# Substitutions at the interface between a nanobody and a bacterial toxin

The target is a toxin from Gammaproteobacteria, possibly one domain of a larger protein. The site is mostly helical, with a short strand near the N-terminus, and it mixes aromatic and charged side chains. A structure prediction model supplies every structure and binding outcome here; none is measured.

Target sequence: MSEYRLSEAAEQDLRDMYEFGFREFGELQADQFYNKLFDRIELMIDSPMLGKAADEIYPGLRRFEFTPYVVFYQIKDYGIYVLRLLRQSQIVKARHFETSLESDS

Starting nanobody: EVQLVESGGGQVETGGSLRLSCQASGSVSSIYFMAWFRQRPGKEREFVATIAWRTGDATYGSSVKGRFTISRDNAKSTVYLQMNSLKPEDTAVYYCYAMLKKGISWGQGTQVTVSS

The two are predicted to dock like this:
């Protein structure tokens, strides 16, 4: 069964995203935004090649846009592993992902 | 599905303390973070505090920082809100919240009334 998993850093990114959305736009908008993100993740589980390669940042990394964020992930045997959820305006470097990697097992 | 049940609400005088509890049941392994929100009379829901389920890291709304403490007990699948130095402005329905792998869960709310 295909699934997704989040790194610890991605869980923190998700909490930061929700808190920001709630404070700036209120409960309804923040909840709707999260639900749309989940729908997009479900699409990516089914079709993980729809995102773009981001090997120039870190080998094996992929990304998809979810404005104003970019979701960074890797394809895994179970589905996808989401490493980070970062704002589109951020300067992104390899170190953003090195502590978020899932062990190969 | 995760179900959230709040308890510990009640009436207390200004300056007093209360401790709210929220017990999660069901697919609790899917919880990313838990939070407390409140709705004061005639107002929209507002953020009170959050806690990361895996790490215990907490954040607070500015109106409660220094007076309220959020904590969790993963073994009991429970989050707490210790509310000290209560003010009449803290009178509200307090809601437990969980962000889950596959959605969001809200509790039914517990009333806190701070009398002057």
């Amino acid at each position: 069964m295909s699934e997704y998993r989040l790194s610890e850093a991605a869980e923190q990114d998700l909490r930061d995203m929700y808190e920001f959305g709630f404070r700036e736009f209120g409960e309804l908008q923040a909840d709707q935004f999260y639900n749309k993100l989940f729908d997009r993740i479900e699409l990516m589980i089914d079709s993980p090649m729809l995102g773009k390669a981001a090997d120039e940042i870190y080998p094996g990394l992929r990304r998809f846009e979810f404005t104003p964020y970019v979701v960074f992930y890797q394809i895994k045997d179970y589905g996808i592993y989401v490493l980070r959820l970062l704002r589109q305006s951020q300067i992104v470097k390899a170190r953003h992902f090195e502590t978020s990697l899932e062990s190969d097992s | 599905e995760v179900q959230l049940v709040e308890s510990g609400g009640g009436q207390v005088e200004t300056g007093g303390s209360l401790r709210l509890s929220c017990q999660a049941s069901g697919s609790v392994s899917s919880i990313y973070f838990m939070a407390w929100f409140r709705q004061r009379p005639g107002k929209e829901r507002e953020f009170v505090a959050t806690i990361a389920w895996r790490t215990g890291d907490a954040t607070y709304g500015s109106s409660v920082k220094g007076r309220f403490t959020i904590s969790r007990d993963n073994a009991k699948s429970t989050v707490y809100l210790q509310m000290n130095s209560l003010k009449p402005e803290d009178t509200a329905v307090y809601y437990c919240y969980a962000m889950l792998k596959k959605g969001i869960s809200w509790g039914q709310g517990t009333q806190v009334t701070v009398s002057s």

Numbering is sequential along each chain and follows no antibody scheme. The nanobody starts with CDR1 against the toxin's Leu14 and Tyr18, CDR2 by its Glu11 and Arg15, and CDR3 along its Tyr4, Tyr34 and Phe38. Each candidate is built from the running best and compared with it. All substitutions are in the nanobody.

## Phe33Leu + Ala52Gly + Thr55Ile + Lys102Gly

This candidate gives a large predicted loss. The model cannot place it reliably, so only the old contacts are informative. Phe33 lies against the toxin's Arg15 and Tyr18, Thr55 against its Glu8, and Lys102 against its Phe38. Shrinking three side chains may remove too much contact surface.

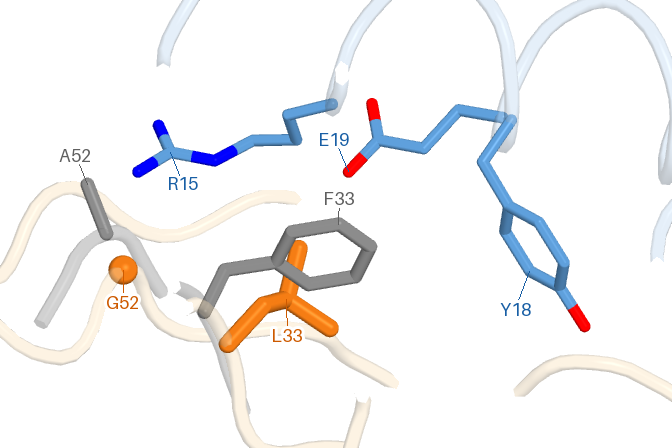
Phe33Leu and Ala52Gly near the toxin's Arg15, Tyr18 and Glu19, with old side chains gray, new ones orange and target residues blue. The close-ups each come from a single predicted structure, whose polar contacts are dashed; the text counts only contacts that most of the models share.

## Ala52Val + Thr59Ala

The calculation disfavors this CDR2 pair. Valine reaches the toxin's Glu11, Gln12 and Arg15, where alanine only grazes Arg15. However, Ala59 has no hydroxyl to hydrogen-bond to the toxin's Glu19, and the nanobody's Thr50 loses its bond there too. The polar losses may outweigh the added contact.

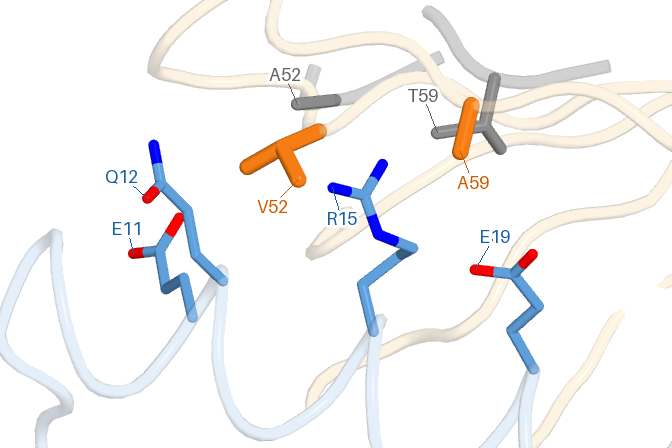
Ala52Val and Thr59Ala with the toxin's Glu11, Gln12, Arg15 and Glu19.

## Tyr32His + Phe33Leu

With these CDR1 substitutions the nanobody is much less likely to bind, by the model, and no dependable complex emerges. The original rings cover the toxin's Leu6, Leu14 and Tyr18. A smaller, polar histidine and a nonaromatic leucine probably fit that hydrophobic surface less well.

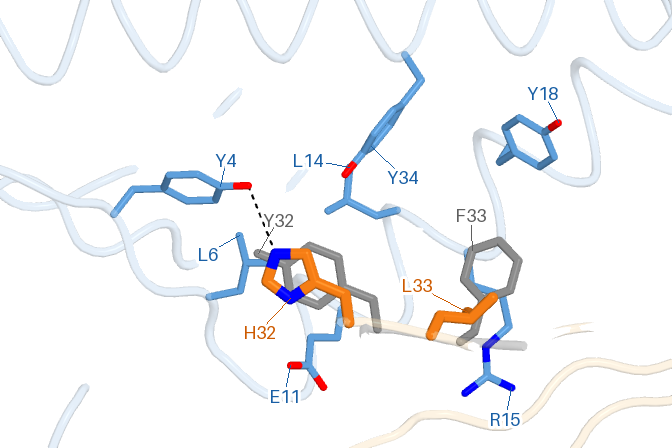
Tyr32His and Phe33Leu among toxin residues including Tyr4, Leu6, Leu14 and Tyr18.

## Ala58Ile + Lys102Arg

The result is a predicted loss. Arg102 keeps the contact with the toxin's Phe38 and adds a salt bridge to its Glu42, while position 58 only brushes its Arg15 with either side chain. These contacts do not explain the outcome.

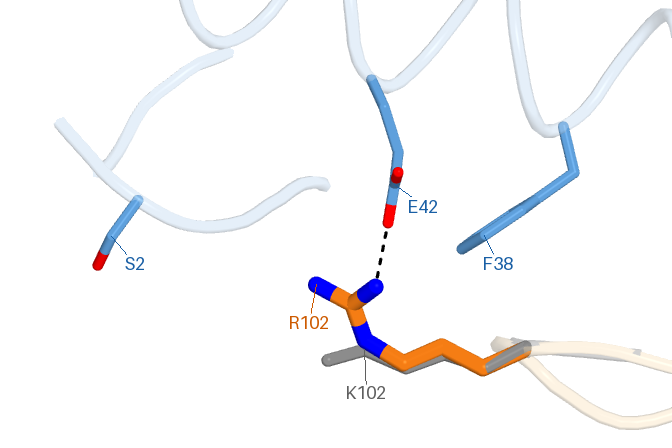
Lys102Arg beside the toxin's Ser2, Phe38 and Glu42.

## Ala52Asp + Arg54Lys

This pair is computed to be strongly unfavorable, and its placement is uncertain. Arg54 normally rests on the toxin's Glu8 and forms a salt bridge with its Glu11. Lysine keeps the charge but lacks the broad guanidinium group, and Asp52 puts a negative charge near an acidic patch. Either could be responsible.

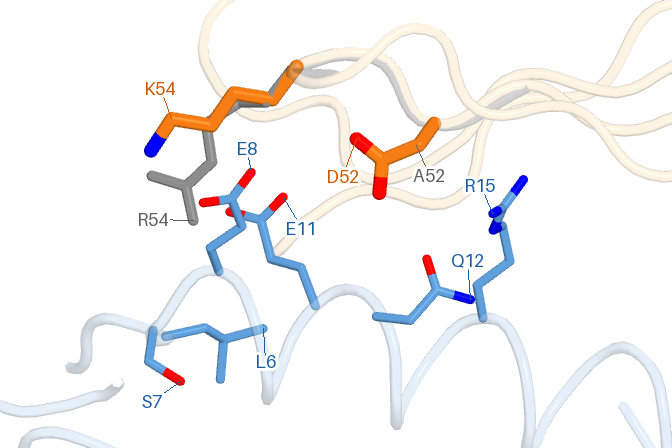
Arg54Lys and Ala52Asp, laid onto the earlier design's pose, near the toxin's Glu8, Glu11, Gln12 and Arg15.

## Arg54Ser + Asp57Ala + Thr59Glu + Leu100Met

A large predicted loss follows. Ser54 gives up the salt bridge to the toxin's Glu11, and Ala57 the one to its Arg15. Glu59 pairs with that arginine instead, but sits close to the toxin's Asp16 and Glu19, which should repel it. Met100 retains the backbone hydrogen bond to the toxin's Tyr34, so poorer charge matching in CDR2 is the likelier cause.

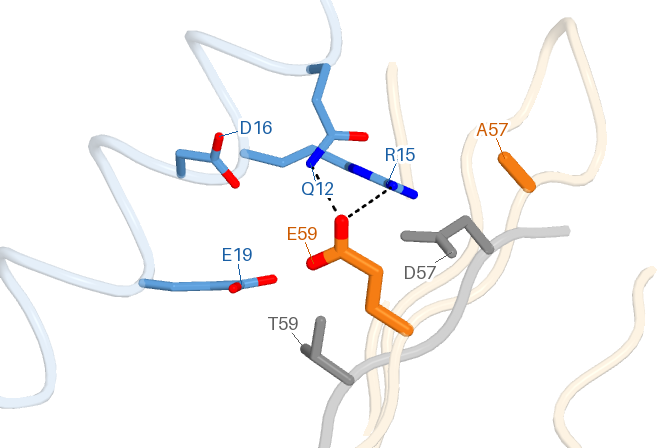
Thr59Glu and Asp57Ala with the toxin's Gln12, Arg15, Asp16 and Glu19.

## Phe33Tyr + Tyr97Phe

The calculation favors this candidate, and it becomes the running best. Tyr33 touches the toxin's Arg15 but no longer its Tyr18, while Phe97 stays against Tyr18. The nanobody's Ile104 also reaches that ring, and its Trp106 gains a hydrogen bond to the toxin's Glu27, although bonds to Glu19 disappear. A less polar neighbor may suit Tyr18, but neither substitution is tested alone.

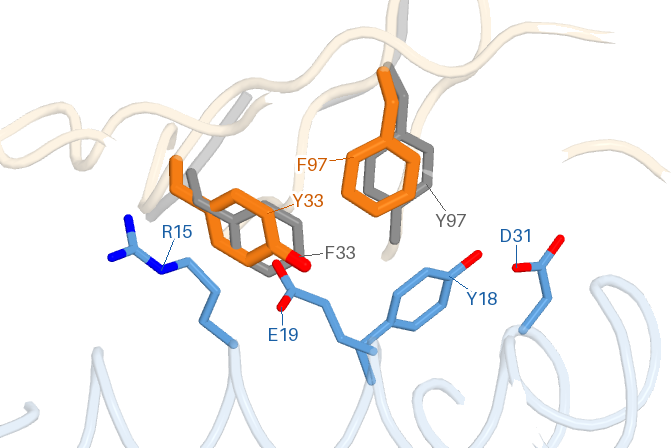
Phe33Tyr and Tyr97Phe around the toxin's Arg15, Tyr18, Glu19 and Asp31.

## Tyr32Phe + Phe97Tyr

Here the model finds binding much less likely. Phe32 stays against the toxin's Leu6 and Leu14, but loses contact with its Glu11 and trades the hydrogen bond to its Tyr4 for nonpolar contact. Position 97 meets the toxin's Tyr18 as before. These modest changes hardly account for so large an effect.

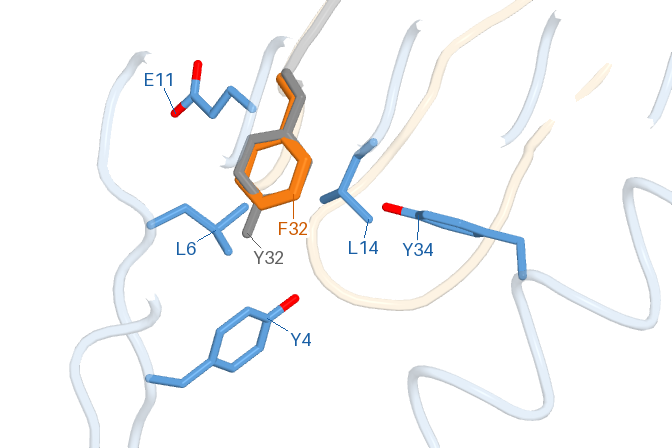
Tyr32Phe with the toxin's Tyr4, Leu6, Glu11, Leu14 and Tyr34.

## Arg54Asn + Lys101Phe

These substitutions are strongly disfavored by the calculation. Asn54 cannot form the salt bridge to the toxin's Glu11. In CDR3, Phe101 lies against the toxin's Tyr4 and Phe38, but loses lysine's salt bridge to Glu3 and hydrogen bonds to Tyr4. Aromatic contact seems a poor exchange for two well-placed positive charges.

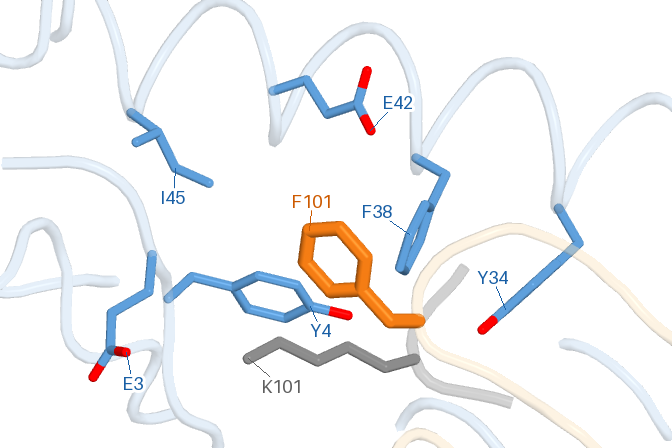
Lys101Phe among toxin residues including Glu3, Tyr4, Phe38 and Glu42.

## Tyr33Phe + Met99Gly

This pair yields a predicted gain and is carried forward. Glycine gives up nearly all of methionine's contact with the toxin's Leu14, Tyr18 and Tyr34. Phe33 now touches all three, as well as Arg15, suggesting that the ring uses the vacated space. The gain comes even though the nanobody's Tyr32 loses its hydrogen bond and Lys101 its salt bridge.

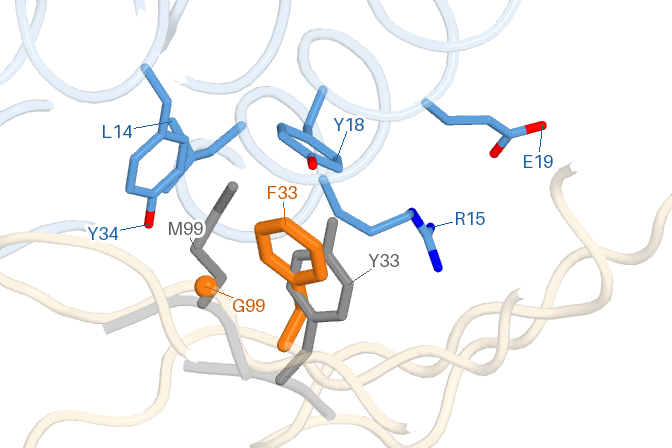
Tyr33Phe and Met99Gly with the toxin's Leu14, Arg15, Tyr18, Glu19 and Tyr34.

## Tyr32Phe + Ala52Leu + Phe97Tyr + Gly99Ala

The prediction is essentially unchanged, so the running best stands. Phe32 picks up the toxin's Tyr4 while leaving its Phe38, and Leu52 extends from its Gln12 to Arg15. Ala99 meets the toxin's Tyr34 as Phe33 loses it, and Tyr97 stays on Tyr18. Small benefits and costs may cancel.

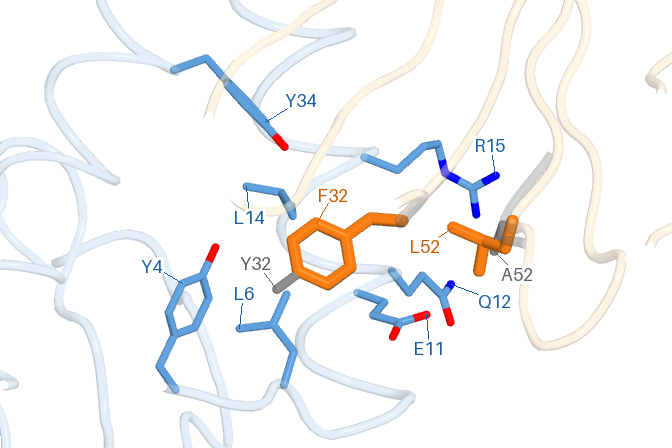
Tyr32Phe and Ala52Leu near toxin residues including Tyr4, Leu6, Gln12 and Arg15.

## Tyr32Phe + Phe33Tyr + Thr59Tyr + Leu100Ile

The computed effect is highly unfavorable. Phe32 holds only the toxin's Leu6, and Tyr33 only its Arg15. Tyr59 loses threonine's hydrogen bond to the toxin's Glu19, and Asp57 its salt bridge to Arg15, while Ile100 keeps its backbone bond. The retreat of CDR1 from the hydrophobic surface plausibly contributes.

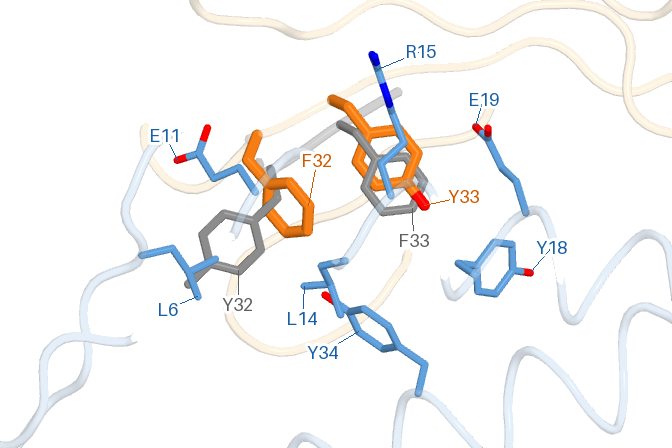
Tyr32Phe and Phe33Tyr with toxin residues including Leu6, Leu14, Arg15 and Tyr18.

## Lys102Glu + Ile104Pro

By the model, this CDR3 pair leaves binding about as likely as before, and it is not adopted. Lys102 is already marginal to the interface, and glutamate finds no lasting partner. Proline preserves isoleucine's contacts with the toxin's Asp31 and Tyr34, which may explain the tolerance.

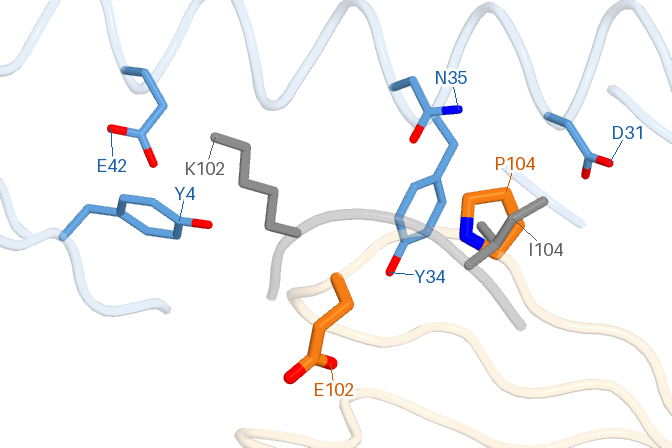
Ile104Pro and Lys102Glu near the toxin's Tyr4, Asp31, Tyr34, Asn35 and Glu42.

## Phe97Tyr + Lys102Glu

This candidate shows a large predicted loss. Tyr97 still meets the toxin's Tyr18, Glu102 stays unengaged, and the framework's Arg45 loses some contact with the toxin's Glu27. That offers little explanation. Each substitution has also appeared in a neutral candidate, so the surrounding sequence seems to matter.

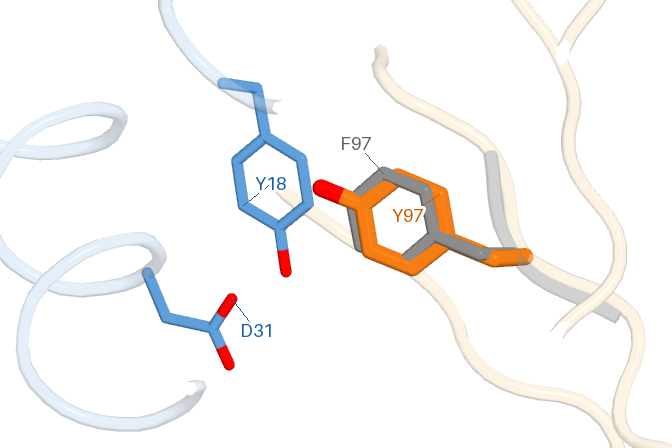
Phe97Tyr beside the toxin's Tyr18 and Asp31.

## Tyr32Phe + Ala52Leu + Lys102Glu + Ile104Pro

Together these are computed to be favorable, and the candidate becomes the running best. Phe32 covers the toxin's Tyr4, Leu6, Glu11 and Leu14, and Leu52 spans its Glu11, Gln12 and Arg15. Glu102 rests against the toxin's Phe38, while Pro104 keeps Asp31 and Tyr34. The nanobody's Arg54 and Lys101 gain salt bridges to the toxin's Glu8 and Glu3, respectively. Both halves of this set occur in neutral candidates, so the benefit appears to depend on the combination.

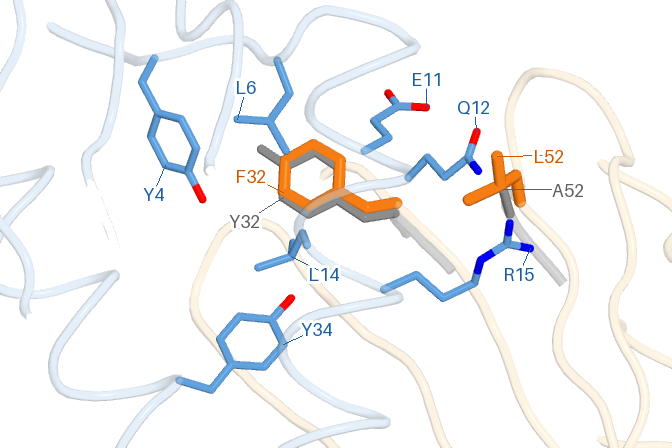
Tyr32Phe and Ala52Leu with the toxin's Tyr4, Leu6, Glu11, Gln12, Leu14, Arg15 and Tyr34.

## Phe33Tyr + Gly99Asp + Leu100Asn + Lys101Arg

The calculation weighs heavily against this set and settles on no trustworthy arrangement. Aspartate may be costly where Gly99 adjoins the toxin's Tyr34, and arginine may not reproduce the fit of Lys101 at its Glu3 and Tyr4. With positions 33 and 100 also turning more polar, the cause remains open.

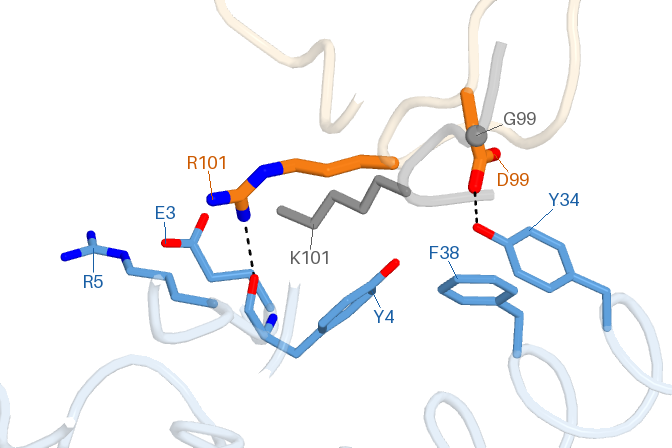
Lys101Arg and Gly99Asp near the toxin's Glu3, Tyr4, Arg5, Tyr34 and Phe38.

## Arg54His + Ala58Trp + Lys101Phe + Pro104His

The model gives a large predicted loss and cannot position the nanobody with confidence. The substitutions remove the side chains that pair with the toxin's Glu3, Glu8 and Glu11, a plausible cause. Added bulk at position 58, by the toxin's Arg15, or at 104, by its Asp31 and Tyr34, could also interfere.

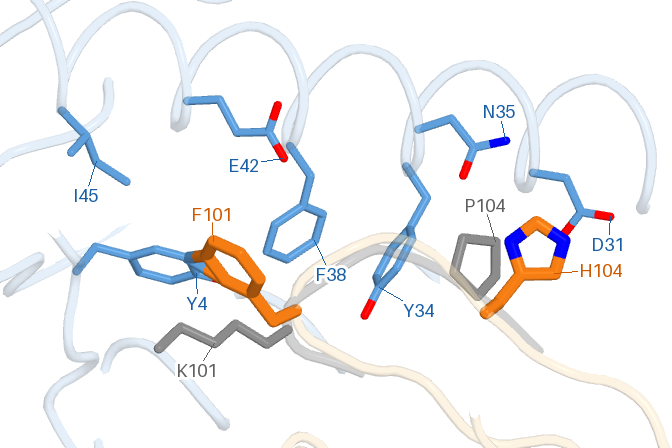
Lys101Phe and Pro104His with toxin residues including Tyr4, Asp31, Tyr34 and Phe38.

## The final design and the toxin's preferences

The best design overall carries Tyr32Phe + Ala52Leu + Tyr97Phe + Met99Gly + Lys102Glu + Ile104Pro. It is predicted to be far more likely to bind than the starting nanobody, with a confidently modelled interface.

Final nanobody: EVQLVESGGGQVETGGSLRLSCQASGSVSSIFFMAWFRQRPGKEREFVATILWRTGDATYGSSVKGRFTISRDNAKSTVYLQMNSLKPEDTAVYYCFAGLKEGPSWGQGTQVTVSS

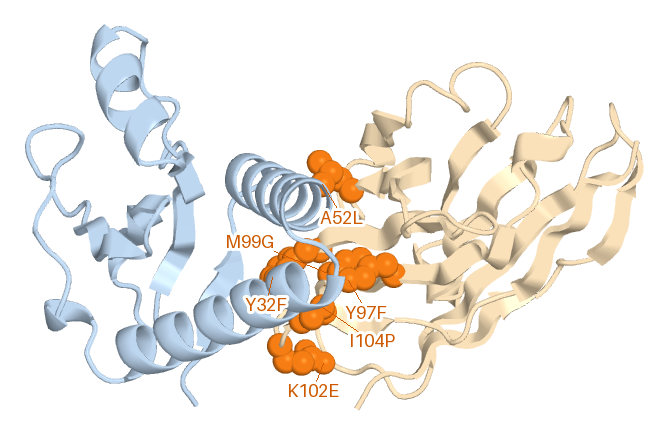
The whole final complex, with the toxin pale blue, the nanobody pale orange and side chains that differ from the start as orange spheres.

The predictions favor an aromatic center: nanobody phenylalanines at 32, 33 and 97 cover the toxin's Tyr4, Leu6, Leu14 and Tyr18, with Gly99 apparently leaving room. Leu52 adds nonpolar contact along the toxin's Glu11, Gln12 and Arg15. Framework residues Phe37, Arg45 and Trp106 extend the interface to its Phe22 and Glu27. Glu102 and Pro104 are favored only in combination with Phe32 and Leu52.

Around that center, the predictions favor complementary charges: Arg54 for the toxin's Glu8 and Glu11, Asp57 for its Arg15, and Lys101 for its Glu3. Every candidate that replaces one of these gives a large predicted loss, though always alongside other substitutions. With the same caveat, the calculations argue against leucine at 33, histidine at 32, and acidic side chains at 52, 59 or 99, where the toxin presents either its own negative charges or a hydrophobic surface.